The target was a DUF2577 domain-containing protein from Eubacteriales.

Target sequence: MKNPYSKLINHMREQGAKYNTPYVQIGIVVSEDPLTVKLGDLQISKDNLLVADYLLPDYKRKYSASGNLQFSENGSLGPTDSASVGDHGSHSHTLTGINIDTDHKQSGDLTLTDGLKKDDTVALIPTLDEQTYIILARLVSL

Starting minibinder sequence: SNYAKKLKKLFKLILKSLKSAGPDSSFAEAVKKLIERALDELDEIEKEFEEDDDDDDEEEEEFKKVQKVYEKFRRELIKAANQ

Predicted starting complex, target first:
Amino acid sequence: MKNPYSKLINHMREQGAKYNTPYVQIGIVVSEDPLTVKLGDLQISKDNLLVADYLLPDYKRKYSASGNLQFSENGSLGPTDSASVGDHGSHSHTLTGINIDTDHKQSGDLTLTDGLKKDDTVALIPTLDEQTYIILARLVSL
Amino acid sequence: SNYAKKLKKLFKLILKSLKSAGPDSSFAEAVKKLIERALDELDEIEKEFEEDDDDDDEEEEEFKKVQKVYEKFRRELIKAANQ
């Protein structure tokens, strides 16, 4: 059995590695509202969380898209105006089919409605005060 | 030991998450750049220690170098978050 000071020294090294670890901390969302994350046995409330803007509910980003919009219609579109030919009275013609082919540009805001969900795995980085954590990312697989 | 490999794996997961989320915020771009720099530094550490990976003193030296990369990333991340 090692002396009791070896156990204490190893415990201090383990605690120091946790606080100064070369690894990003991995947390789990336990509540969405109020936002609460656990890191091992530590529960971190929203007052001690900084959330990256892209992880918030209703995050908006600008987008633009372009493409070609095509419409095709088969079948009758309706009669034309009436016309007369000599003494034979009026008649009309049926429009059949229409093709509309136009370039389309679209821009606006894309709103991401979902924020962090219960049971999401998140990457956490402690700030200098070690009481506040930055949530950088939702992690989906290992 | 595999300290550099483990941190690289975590950073790559974060980078993948940022890229698939697709945001163009200035903070997201800053985080991507910081992770890419850290990955380059970790690659250098990995090369330095792969040839000597069976020595306990080498593992402790690798851990300290990886820790410096992480602490540099952490300091710069906090600075970016305060903008």

All structures and outcomes described here were computed predictions, not laboratory measurements.

## Variant 1: L10V

With L10V included, the binder was predicted to track the starting design closely. Leu10, in its first helix, had rested against target Ile26, whereas the shorter valine met target Val24. One hydrophobic contact apparently stood in for another, and the starting design remained the incumbent.

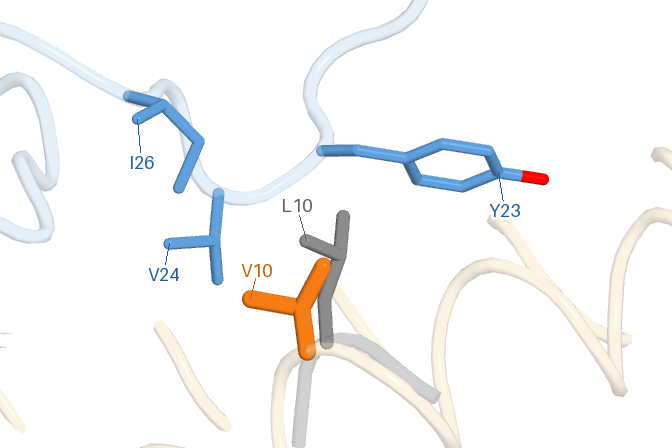
L10V, with the old side chain in gray, the new one in orange, and target Tyr23, Val24 and Ile26 in blue. Dashes in these pictures mark polar contacts in a single prediction; a bond that most other predictions lack is treated as absent in the text.

## Variant 2: S17Y, G22E and F63L

When S17Y, G22E and F63L were made together, predicted binding was poorer. Binder Ser17 had hydrogen-bonded to the backbone of target Arg138, loop residue Gly22 had grazed target Arg61, and Phe63 in the third helix had covered target Pro22. The variant could not be placed reliably on the target, and no single swap could be blamed.

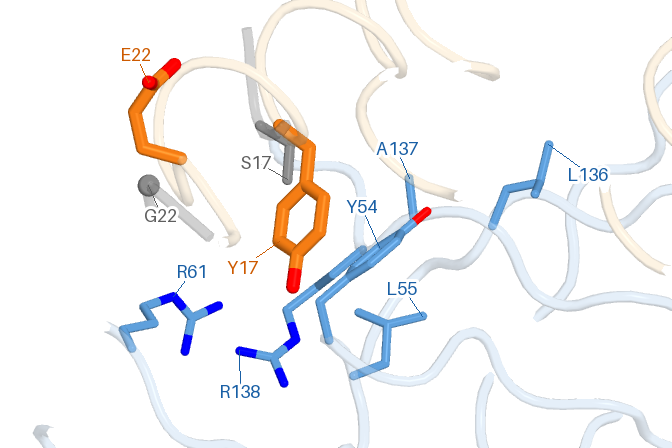
S17Y and G22E beside target Tyr54, Leu55, Arg61, Leu136, Ala137 and Arg138.

## Variant 3: P23A

P23A amounted to a large upgrade in predicted binding. In the loop after the binder's first helix, Pro23 had only brushed target Arg61, but alanine settled against target Tyr54. Its neighbours gained hydrogen bonds, Asp24 to the backbone of target Lys62 and Ser25, through its own backbone, to target Tyr59. Proline restricts backbone geometry, so its removal plausibly let the loop fit more closely. This variant became the incumbent.

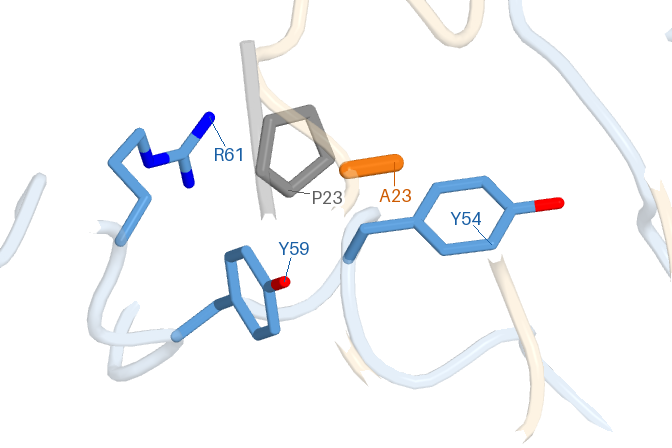
P23A with target Tyr54, Tyr59 and Arg61.

## Variant 4: R74L

For the R74L variant, binding was expected to be far weaker than the incumbent's. Arg74, in the binder's third helix, had lain against target Ile125 while hydrogen-bonding to the backbone of target Pro126 and Thr127. Leucine offered hydrocarbon but no side-chain donors, which may explain why no dependable binding arrangement emerged.

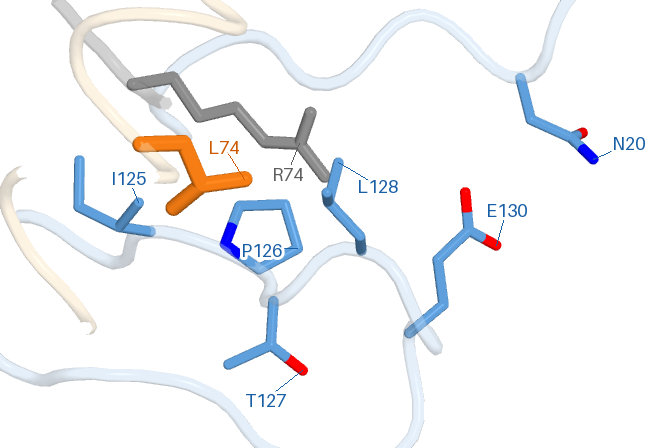
R74L near target Asn20, Ile125, Pro126, Thr127, Leu128 and Glu130.

## Variant 5: D24S, D56N and R74E

Carrying D24S, D56N and R74E, the binder was predicted to underperform the incumbent badly. Binder Asp24 had hydrogen-bonded to target Tyr59 and Lys62, while Asp56 had no regular partner. Glutamate at binder position 74 reversed the charge and could not donate to backbone carbonyls. That was a plausible liability, but the variant's placement was uncertain and the swaps' effects could not be separated.

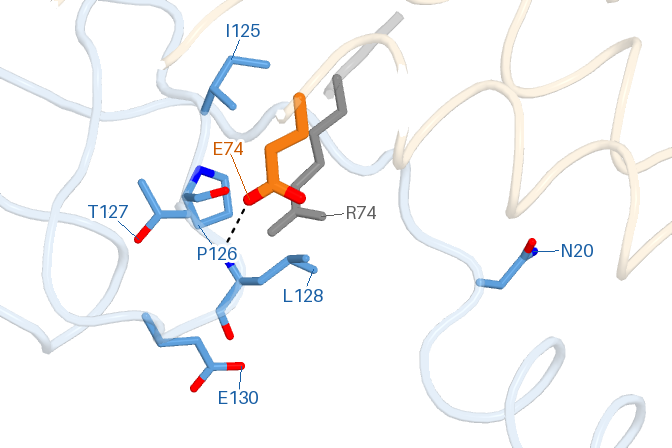
R74E with target Asn20, Ile125, Pro126, Thr127, Leu128 and Glu130.

## Variant 6: Y70W

Once Y70W was made, modelled binding was poorer. Tyr70, in the binder's third helix, had spanned target Pro22, Tyr23 and Val24; tryptophan left Pro22 and reached target Ile125. Binder Phe63 also slid from target Pro22 to Tyr23, and binder Phe73 lost target Leu136. The larger ring seemed to unsettle the packing around it.

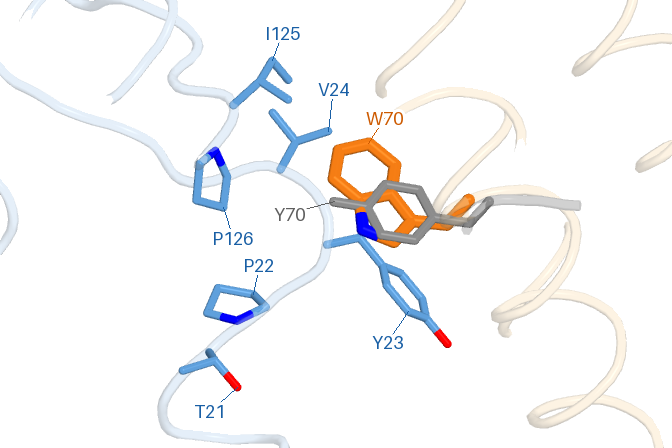
Y70W among target Thr21, Pro22, Tyr23, Val24, Ile125 and Pro126.

## Variant 7: D56Y

D56Y was best regarded as neutral for predicted binding. Neither aspartate nor tyrosine at this site in the binder's third helix made lasting contact with the target, so the new ring presumably had nothing to recognize. The swap was not kept.

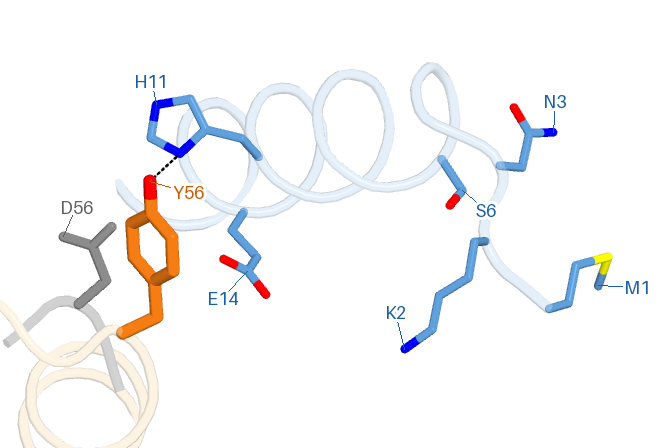
D56Y shown with target Met1, Lys2, Asn3, Ser6, His11 and Glu14.

## Variant 8: R74W

For R74W, the expectation was weaker binding than the incumbent's. Tryptophan touched target Thr21, Pro22, Thr127 and Leu128 and kept the hydrogen bond to the Pro126 backbone, but lost arginine's bond to Thr127 and its contact with Ile125. Binder Tyr70 gained hydrogen bonds to the target backbone, while binder Phe63, Phe73 and Leu77 each lost packing. A rigid ring appeared to be an imperfect substitute for a flexible chain tipped with several donors.

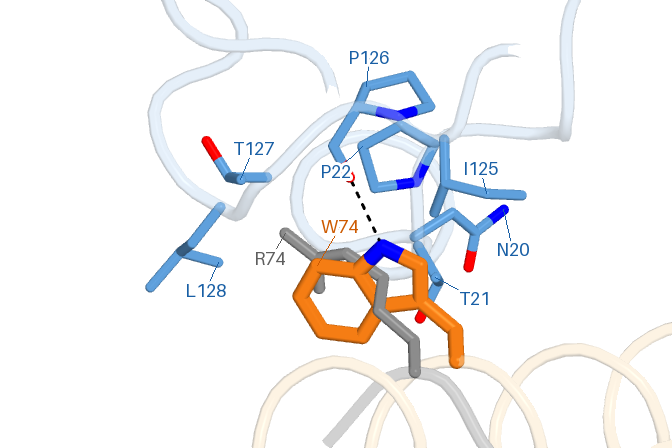
R74W beside target Asn20, Thr21, Pro22, Ile125, Pro126, Thr127 and Leu128.

## Variant 9: L13M, A28G and L77I

With L13M, A28G and L77I included, the binder was predicted to outbind the incumbent. Met13 lay against target Leu139, whereas leucine had met target Leu142. Gly28, in the second helix, gave up most of alanine's contact with target Tyr54, and Ile77 retained target Leu136 but not Ile125 or Ile134. Elsewhere, binder Leu18 gained target Ala137 and binder Arg74 gained packing with target Pro126, while binder Ile14 lost target Leu136. The helices may have seated better overall, though no swap could be credited alone. All three were carried forward.

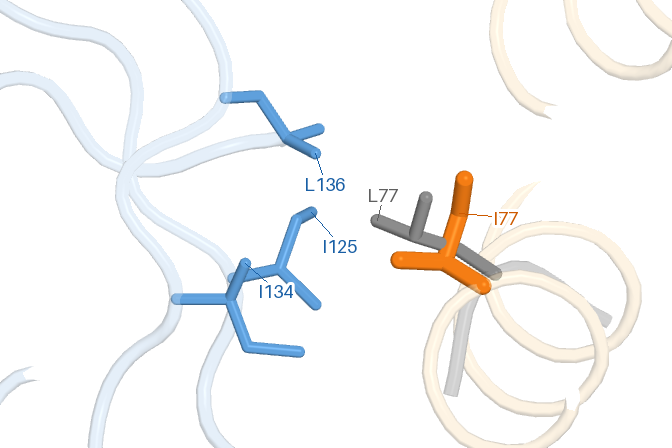
L77I with target Ile125, Ile134 and Leu136.

## Variant 10: A21L, F73W and R74I

When A21L, F73W and R74I were combined, computed binding was far poorer. Leu21 added packing with target Tyr54 and Leu55, and Trp73 with target Val24. Ile74, however, lacked arginine's hydrogen bonds to the target backbone and the salt bridge it made to target Glu130 in the incumbent. The whole binder shifted, picking up target Tyr5 and Met12. The result fitted a need for Arg74, although the added bulk elsewhere may have contributed.

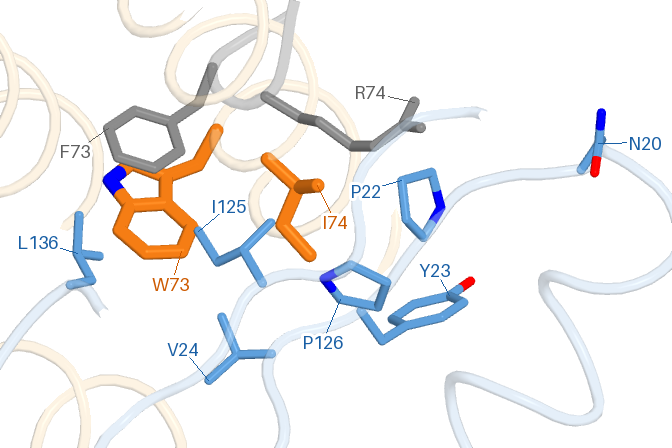
R74I and F73W near target Asn20, Pro22, Tyr23, Val24, Ile125, Pro126 and Leu136.

## Variant 11: L18I

L18I counted as a neutral swap for predicted binding and was not adopted. In the binder's first helix, isoleucine kept leucine's contact with target Tyr54 but not with Ala137. The salt bridge from binder Arg74 to target Glu130 also lapsed, suggesting that neither lost contact was essential.

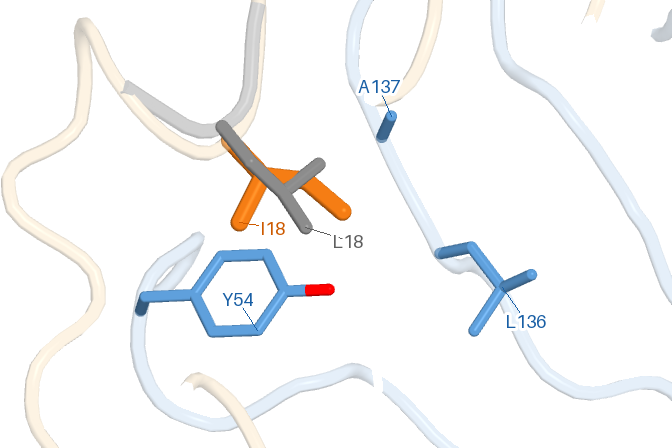
L18I beside target Tyr54, Leu136 and Ala137.

## Variant 12: M13L

For the M13L variant, binding was expected to be on par with the incumbent's. Methionine had rested on target Leu139, and the restored leucine only skimmed target Leu139 and Leu142. This reversal suggested that Met13 alone did not account for the gain in variant 9. The incumbent kept its methionine.

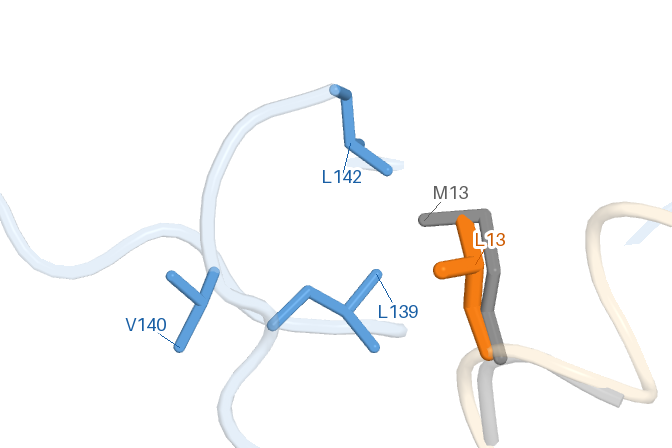
M13L with target Leu139, Val140 and Leu142.

## Variant 13: A23L

With A23L in place, the binder was predicted to fall far short of the incumbent. Leucine still met target Tyr54, as alanine had, but binder Asp24 lost a hydrogen bond to target Tyr59, and binder Ile14 and Leu18 lost target Val24 and Ala137, respectively. Since both proline and leucine fared much worse than alanine, the loop probably needed a very small side chain here.

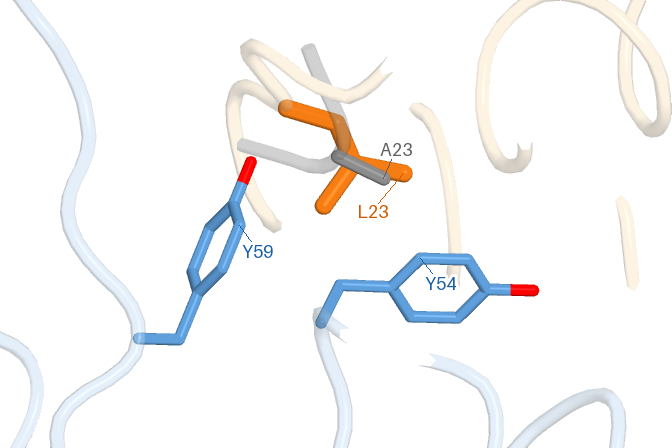
A23L next to target Tyr54 and Tyr59.

## Variant 14: S17W

When S17W was made, predicted binding was poorer. Tryptophan spread across target Tyr54, Leu55, Ala137 and Arg138, but serine's hydrogen bond to the Arg138 backbone disappeared, and binder Leu18 lost target Ala137. Broader contact apparently did not repay the loss of a small, well-placed hydroxyl.

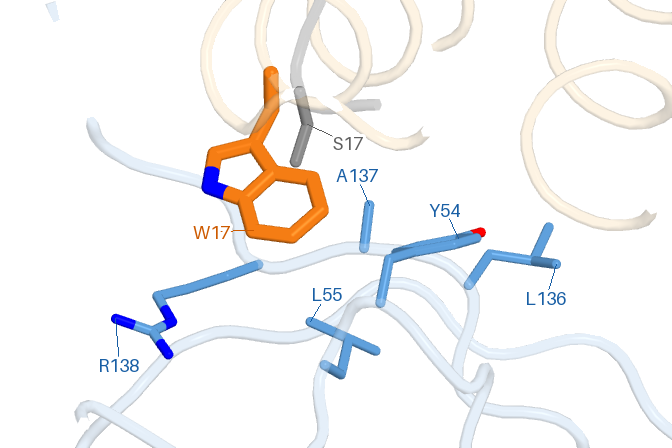
S17W among target Tyr54, Leu55, Leu136, Ala137 and Arg138.

## Variant 15: M13K, L18M and R74L

Together, M13K, L18M and R74L amounted to a severe downgrade in predicted binding. Lysine put a charge where Met13 had touched target Leu139, methionine replaced a leucine lying on target Tyr54 and Ala137, and binder position 74 again lost its donors. No trustworthy complex emerged. R74L had been very damaging alone and could have sufficed here, though the other swaps were not cleared.

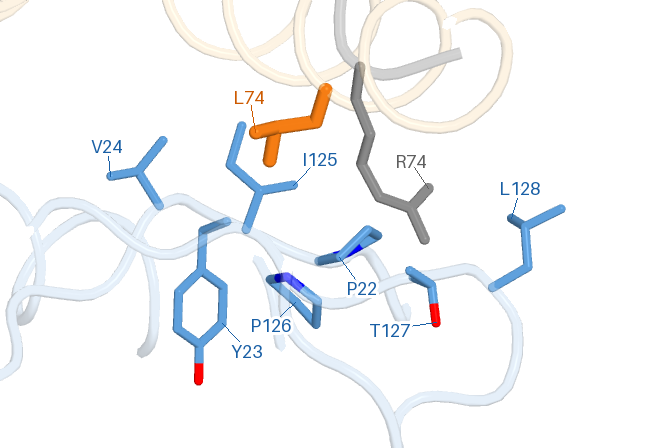
R74L beside target Pro22, Tyr23, Val24, Ile125, Pro126, Thr127 and Leu128.

## Variant 16: A81I

For A81I, expected binding was level with the incumbent's. Near the end of the binder's third helix, alanine had scarcely reached target Ile134, whereas isoleucine engaged both Ile134 and target Leu50. Binder Arg74 lost its salt bridge. The contacts did not clearly explain why the extra packing brought no gain, and alanine stayed.

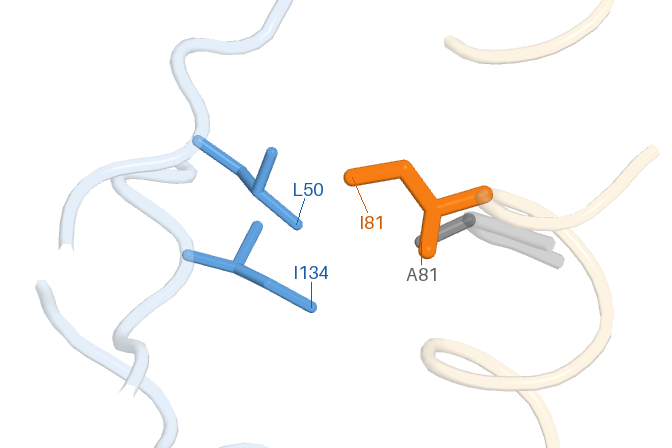
A81I with target Leu50 and Ile134.

## Variant 17: V31Y

Bearing V31Y, the binder was predicted to trail the incumbent by a wide margin. Val31, in its second helix, had sat against target Leu136. Tyrosine may have been too large or too polar for that hydrophobic spot, but the variant had no reliable placement from which to judge.

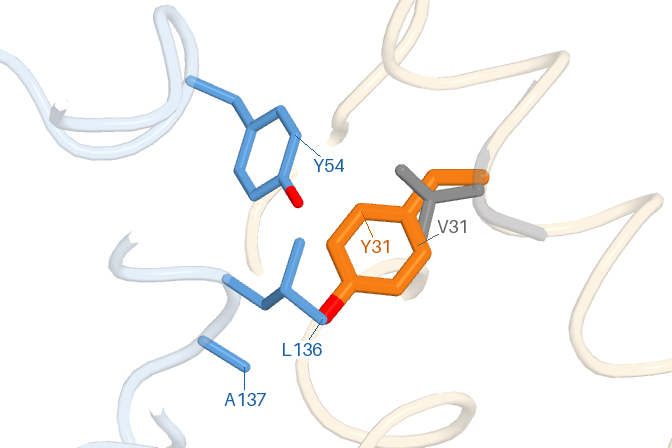
V31Y laid onto the earlier design's pose, with target Tyr54, Leu136 and Ala137.

## Variant 18: L10Q

When L10Q was made, predicted binding was better, and the swap was kept. The incumbent's Leu10 had touched target Val24. Glutamine preserved that contact, added target Tyr23 and hydrogen-bonded to the Val24 backbone, although binder Arg74 lost its salt bridge. Valine had changed little here earlier, so the gain plausibly came from an amide that could satisfy a backbone group as neither hydrocarbon could.

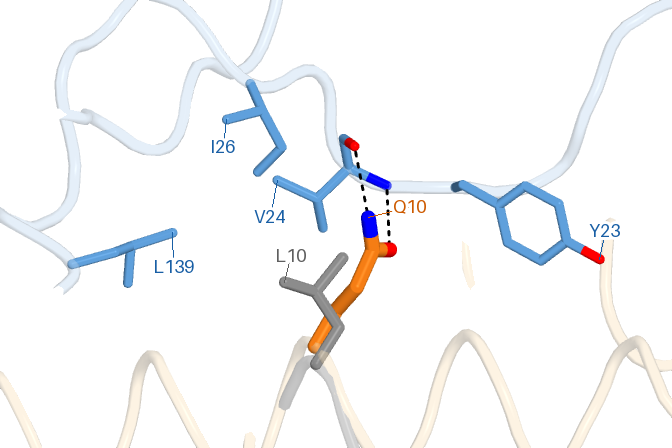
L10Q beside target Tyr23, Val24, Ile26 and Leu139.

## The resulting design

The best design was variant 18, which carried L10Q, L13M, P23A, A28G and L77I. It was predicted to bind far better than the starting design, through a confidently modelled interface.

Final sequence: SNYAKKLKKQFKMILKSLKSAGADSSFGEAVKKLIERALDELDEIEKEFEEDDDDDDEEEEEFKKVQKVYEKFRREIIKAANQ

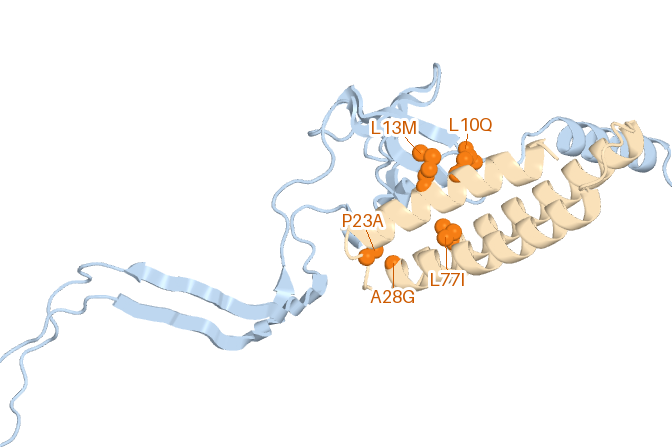
The whole final complex, with the target in pale blue, the binder in pale orange and side chains that differ from the start as orange spheres.

## What the target wanted

The predictions favored hydrophobic packing combined with hydrogen bonds to the target's backbone. Binder Arg74 supplied such bonds to target Pro126 and Thr127, and every variant that replaced it fared worse, although its salt bridge appeared dispensable. Binder Gln10 and Ser17 did similar work at target Val24 and Arg138. In the binder's loop, a small Ala23 suited target Tyr54, with polar Asp24 and Ser25 bonding to target Asp53, Tyr59 and Lys62.

The packing came largely from aliphatic and aromatic side chains: binder Ile14, Phe63 and Tyr70 along target Pro22 to Val24, and binder Phe27, Val31, Phe73 and Ile77 around target Leu136. Binder positions 13, 18, 56 and 81 tolerated the single swaps tried. The predictions argued against bulky replacements at binder positions 17, 23, 31 and 70, against proline at 23, and against trading a hydrogen bond to the target's backbone for more hydrophobic surface.